# Designing a minibinder against beta-phosphoglucomutase

The target is beta-phosphoglucomutase from Bacillaceae.

Target sequence: MAKIEAIIYDLDGVITDTAEYHFLAWKTLADELHIPFDRAFNEQLKGLSRIDSLNLILEQGSKSYTEKEKEQLAAKKNEHYQTLIRKISPDDLLPGVEAFMKEVKQAGIKTGLASASKNAQTVIQKLEITDLLDTVVDAAEVKRGKPDPEVFLTAAEQLGANPDNCIGIEDARSGVAAIKSAGMFAVGIGDRETLSRADWIIEDSSLLSLSLLKQKYD

Starting minibinder sequence: NLSLYDEDDWQGVSVEAQIAVVRERMADTLRVRGDSANPEKFQKMMRKFERHLQKLEARQREQERRRQ

All structures and binding outcomes here are computed predictions, not assay measurements.

## Leucine in place of Val22, methionine in place of Arg33

In the binder's second helix, Val22 rests against the target's Leu207, while Arg33 touches the target's Pro90 and forms a salt bridge with its Glu98. What happens with leucine at 22 and methionine at 33?

Result: The candidate ranks far worse than the starting design, which remains the baseline. No reliable complex is predicted. Methionine cannot form the salt bridge and leucine may crowd its site, but their effects cannot be separated.

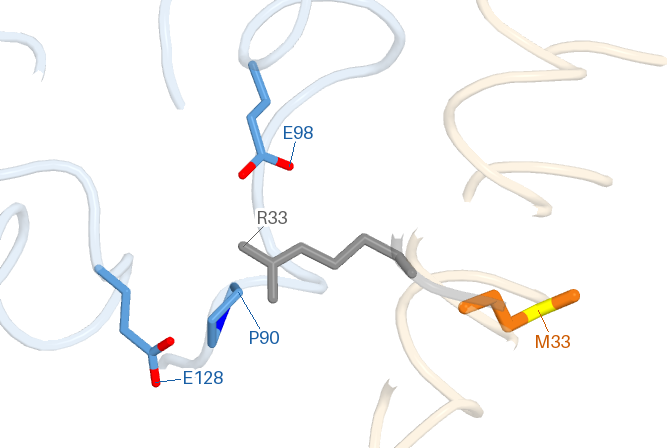
Methionine in place of Arg33 near the target's Pro90, Glu98 and Glu128, with the old side chain gray, the new one orange and target residues blue. Here and below, any dashes link polar atoms that lie close in one sampled model; the description keeps to bonds found in a majority of the models.

## Glutamine in place of Met45

Met45, in the binder's third helix, lies against the target's Pro95. How does polar glutamine fare here?

Result: It ranks about the same, and the baseline stays. Gln45 still touches Pro95 and adds a hydrogen bond to the backbone of the target's Leu93. That bond may only repay the cost of taking the amide out of water.

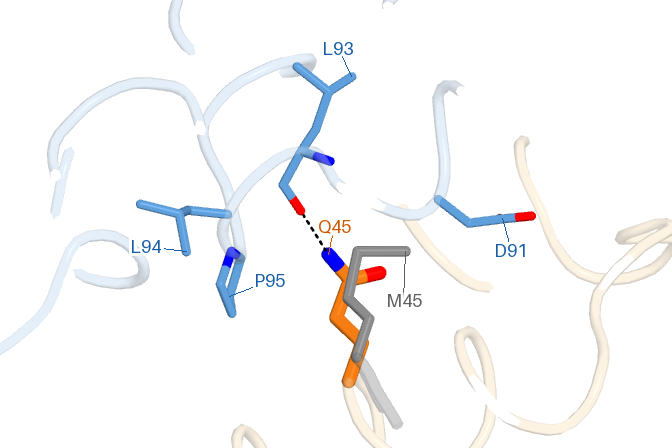
Glutamine in place of Met45, with the target's Asp91, Leu93, Leu94 and Pro95.

## Isoleucine in place of Val13

Val13, in a binder loop, contacts the target's Leu212. What does isoleucine, one carbon larger, do?

Result: The replacement is expected to enhance affinity and joins the baseline. Ile13 keeps the Leu212 contact and also reaches the target's Lys216, probably covering more nonpolar surface while retaining valine's branched shape.

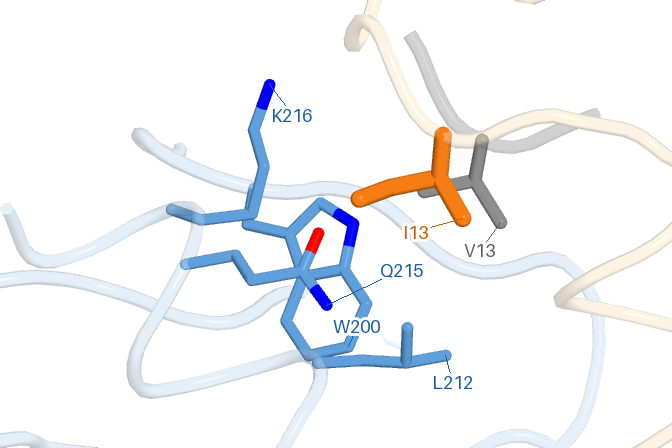
Isoleucine in place of Val13, with the target's Trp200, Leu212, Gln215 and Lys216.

## Glutamine in place of Ile13, phenylalanine in place of Met45

The binder's Ile13 touches the target's Leu212 and Lys216, and its Met45 touches the target's Pro95. What if the first becomes polar glutamine and the second aromatic phenylalanine?

Result: This is expected to be a much weaker binder, with no dependable docking, and neither replacement is kept. Glutamine may suit the nonpolar patch poorly, or the ring may be too bulky beside Pro95.

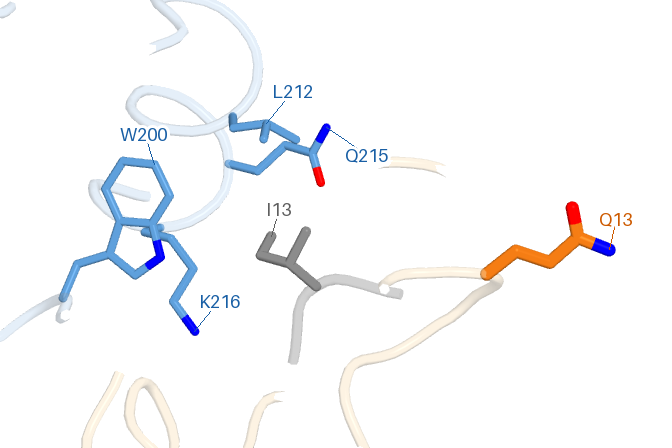
Glutamine in place of Ile13, with the target's Trp200, Leu212, Gln215 and Lys216.

## Leucine in place of Arg25

From the binder's second helix, Arg25 touches the target's Gly96 and Ala99, forms a salt bridge with its Glu103 and hydrogen-bonds to its Leu208 backbone. Can leucine do this job?

Result: The candidate ranks far worse and is set aside. The prediction finds no convincing bound arrangement, probably because leucine can supply neither the charge nor the hydrogen bond that ties these target segments to the binder.

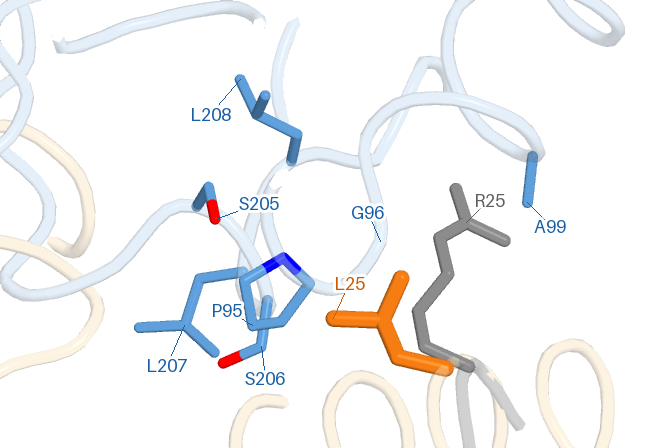
Leucine in place of Arg25, with target residues including Gly96, Ala99 and Leu208.

## Tyrosine in place of Asp8

Asp8, in the binder's first helix, has no lasting contact with the target. Does tyrosine there make a difference?

Result: The candidate ranks better and becomes the baseline. Tyr8 makes no lasting contact either, although the binder's distant His52 now rests against the target's Glu203. The contacts do not readily explain the gain.

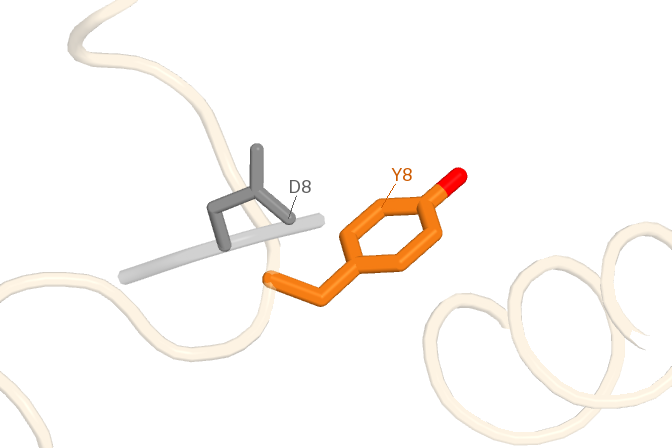
Tyrosine in place of Asp8, with no target residue close enough to be drawn.

## Histidine in place of Lys41, alanine in place of Phe49

Both positions lie in the binder's third helix. Lys41 touches the target's Asp91, forms a salt bridge with its Asp92 and hydrogen-bonds to its Lys87 backbone, while Phe49 covers the target's Pro95 and Ser206. What follows from histidine at 41 and alanine at 49?

Result: The pair is expected to reduce affinity greatly and is dropped. No trustworthy complex emerges. Histidine is shorter than lysine and mostly neutral, and alanine lacks the ring, so either could be responsible.

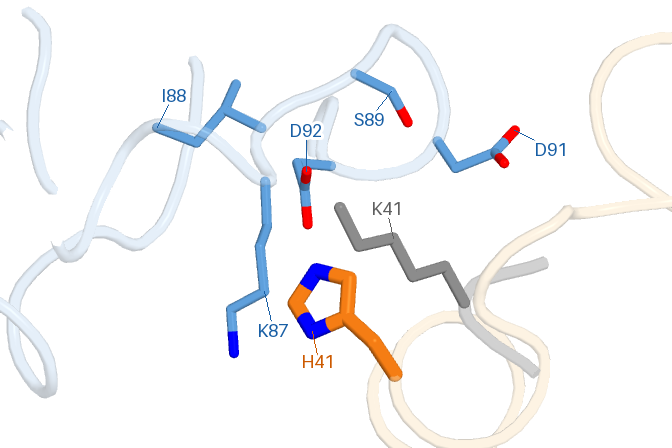
Histidine in place of Lys41, with target residues including Lys87, Asp91 and Asp92.

## Histidine in place of Arg33

The binder's Arg33 lies against the target's Pro90 and pairs with its Glu98. Can histidine stand in?

Result: It ranks worse, so arginine stays. His33 hydrogen-bonds to Glu98, but the salt bridge and the Pro90 contact are gone. The site appears to favor a long, positive side chain, which also fits the earlier candidate carrying methionine.

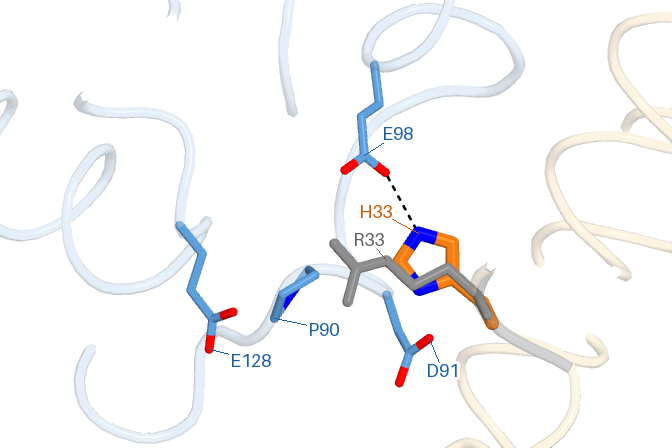
Histidine in place of Arg33, with the target's Pro90, Asp91, Glu98 and Glu128.

## Isoleucine in place of Phe42

Phe42, in the binder's third helix, only grazes the target's Asp91. What changes with isoleucine?

Result: Predicted affinity is about the same, and the baseline stands. Ile42 sits against Asp91, but the target's Glu203 loses its packing with the binder's His52 and its salt bridge with the binder's Lys55. These changes may offset each other.

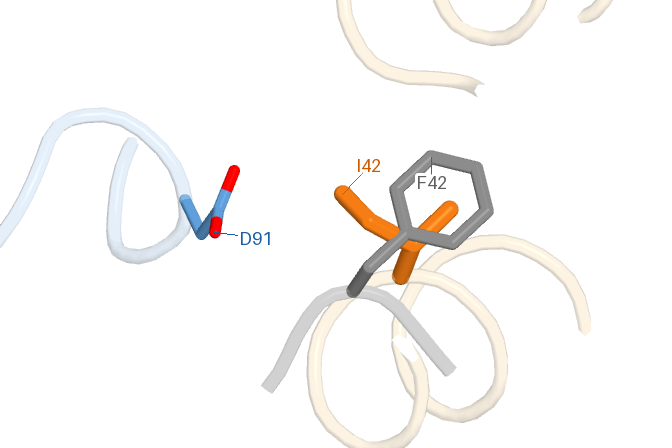
Isoleucine in place of Phe42, beside the target's Asp91.

## Leucine in place of Arg25, with Tyr8 present

The binder's Arg25 still engages the target's Gly96, Ala99, Glu103 and Leu208. How does leucine fare now that the baseline carries Tyr8?

Result: Again the candidate is expected to be a far weaker binder, with no reliable placement on the target. Tyr8 does not appear to make up for arginine's polar interactions, and Arg25 is retained.

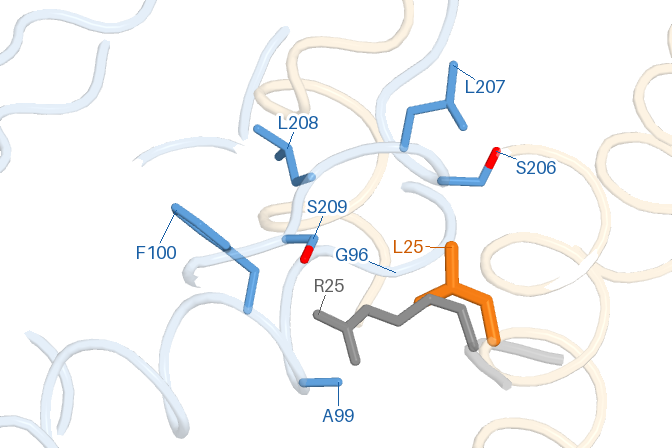
Leucine in place of Arg25, with target residues including Gly96, Ala99, Phe100 and Leu208.

## Leucine in place of Tyr5, asparagine in place of Met45

Tyr5, in the binder's first helix, has no persistent target contact, while the binder's Met45 meets the target's Pro95. What do leucine at 5 and asparagine at 45 bring?

Result: The ranking is essentially unchanged, and neither is carried forward. Leu5 also lacks a steady partner. Asn45 trades Pro95 for a hydrogen bond to the target's Asp91 backbone, and the binder's His52 trades packing on the target's Glu203 for a hydrogen bond to its Asp204. The exchanges seem roughly even.

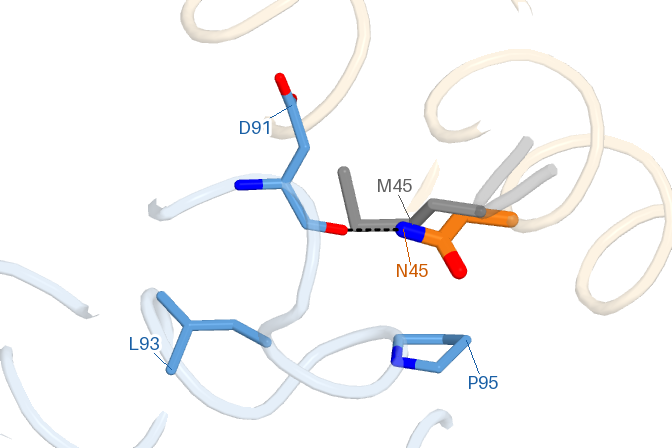
Asparagine in place of Met45, with the target's Asp91, Leu93 and Pro95.

## Glycine in place of Asp28

Asp28, in the binder's second helix, just brushes the target's Ala99. What if glycine removes the side chain altogether?

Result: The replacement is expected to reduce affinity and is not kept. Gly28 has no stable target contact. So light a touch may not explain the loss, and glycine's flexibility could also loosen the helix bearing Arg25 and Arg33.

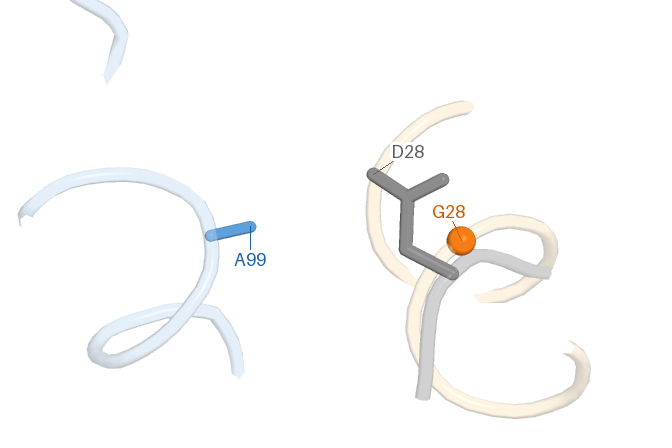
Glycine in place of Asp28, beside the target's Ala99.

## Serine in place of Lys41

The binder's Lys41 reaches the target's Asp91, Asp92 and Lys87 backbone. How does small, polar serine compare?

Result: It ranks far worse, and lysine stays. Ser41 scarcely reaches Asp91 and loses both the salt bridge and the backbone hydrogen bond. This single replacement suggests that the acidic patch needs length and positive charge, consistent with the candidate carrying His41.

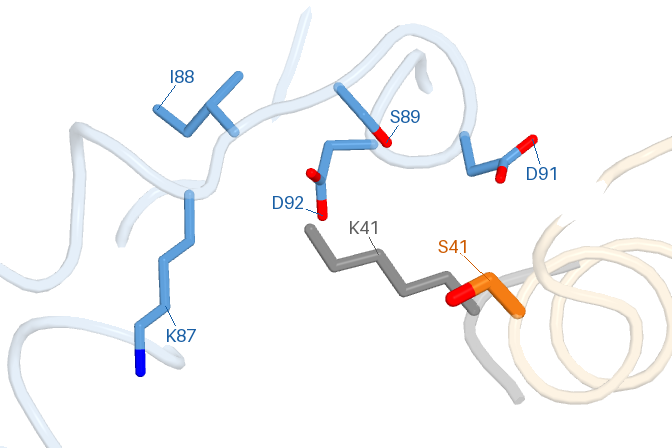
Serine in place of Lys41, with target residues including Lys87, Asp91 and Asp92.

## Threonine in place of Met45, methionine in place of His52

In the binder's third helix, Met45 touches the target's Pro95. Farther along, His52 hydrogen-bonds to the target's Glu203 and Ser206 and lies against its Glu203, Asp204 and Leu207. What happens with threonine at 45 and methionine at 52?

Result: The candidate is expected to be a much stronger binder and becomes the baseline. Thr45 keeps the Pro95 contact. Met52 rests on Glu203 and Asp204 without histidine's hydrogen bonds or Leu207 contact, and the binder's Trp10 gains contact with the target's Ile202. The binder may settle more comfortably, but the contacts do not explain so large a gain, and neither replacement can be credited alone.

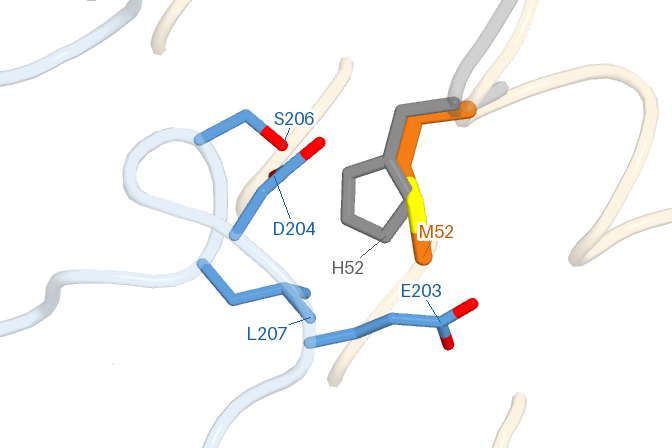
Methionine in place of His52, with the target's Glu203, Asp204, Ser206 and Leu207.

## Alanine in place of Glu7, arginine in place of Lys48

Glu7, in the binder's first helix, skims the target's Arg192, and Lys48, in the third, leans on the target's Pro95. What comes of alanine at 7 and arginine at 48?

Result: The candidate ranks about level with the baseline, which stays. Ala7 still skims Arg192, while Arg48 keeps Pro95 and adds a salt bridge to the target's Asp204. The binder's Ile13 picks up the target's Trp200, but the binder's Trp10 loses its packing on the target's Arg192, Ile201 and Ile202, perhaps cancelling the gains.

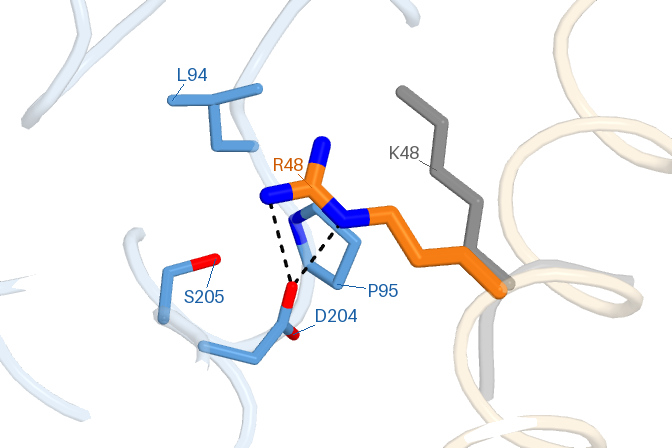
Arginine in place of Lys48, with the target's Leu94, Pro95, Asp204 and Ser205.

## Phenylalanine in place of Asp28

In the current baseline, the binder's Asp28 rests against the target's Ala99. What does a phenylalanine ring do there?

Result: It ranks worse and is left out. Phe28 touches the target's Glu98 and Ala99, and the binder's Ile13 and Met52 gain the target's Gln215 and Leu207, respectively. However, the binder's Gln11 stops packing on the target's Ile201, and Lys41 loses its hydrogen bond to the target's Lys87 backbone. The ring may shift the binder. Since glycine also ranks worse, aspartate's size or charge may itself be useful.

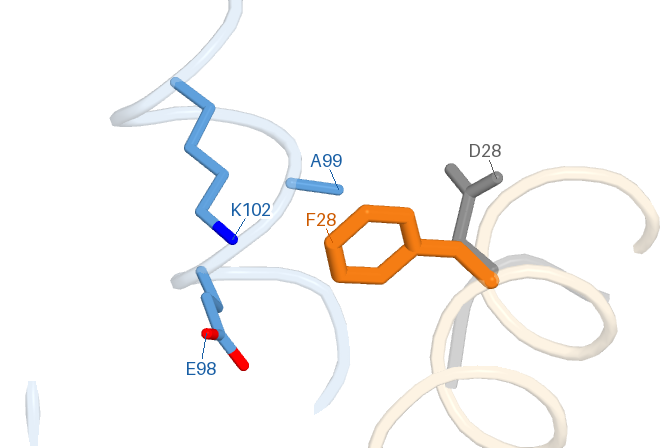
Phenylalanine in place of Asp28, with the target's Glu98, Ala99 and Lys102.

## The final design

The best design carries tyrosine in place of Asp8, isoleucine in place of Val13, threonine in place of Met45 and methionine in place of His52. It ranks far better than the start, and its interface is predicted with confidence.

Final sequence: NLSLYDEYDWQGISVEAQIAVVRERMADTLRVRGDSANPEKFQKTMRKFERMLQKLEARQREQERRRQ

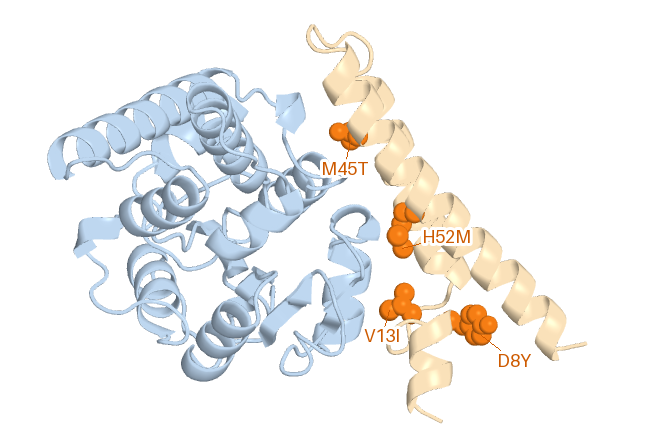
The final complex, with the target pale blue, the binder pale orange and side chains that differ from the start as orange spheres.

## What this target wants from a binder

The predictions favor long, positive side chains at binder positions 25, 33 and 41: arginines facing the target's Glu103 and Glu98, and lysine facing its Asp92. Arg25 and Lys41 also hydrogen-bond to the target's backbone, and their replacements rank especially poorly. The binder's Lys55 and Arg59 pair with the target's Glu203, though neither is tested by replacement.

Nonpolar packing supplies much of the rest. The binder's Val21 and Val22 meet the target's Leu207, Phe49 covers its Pro95, and Trp10 and Gln11 lie along its strand around Ile201. At binder position 13, isoleucine is favored over valine against the target's Leu212 and Lys216. Position 45 tolerates several polar side chains, with Thr45 and Met52 favored as a pair, and Tyr8 is favored without a direct contact.

The predictions argue against shortening or neutralizing the positive anchors, and against glycine or phenylalanine at binder position 28. They also caution against judging a replacement by its new contacts alone, since a local gain can come with losses elsewhere along the interface.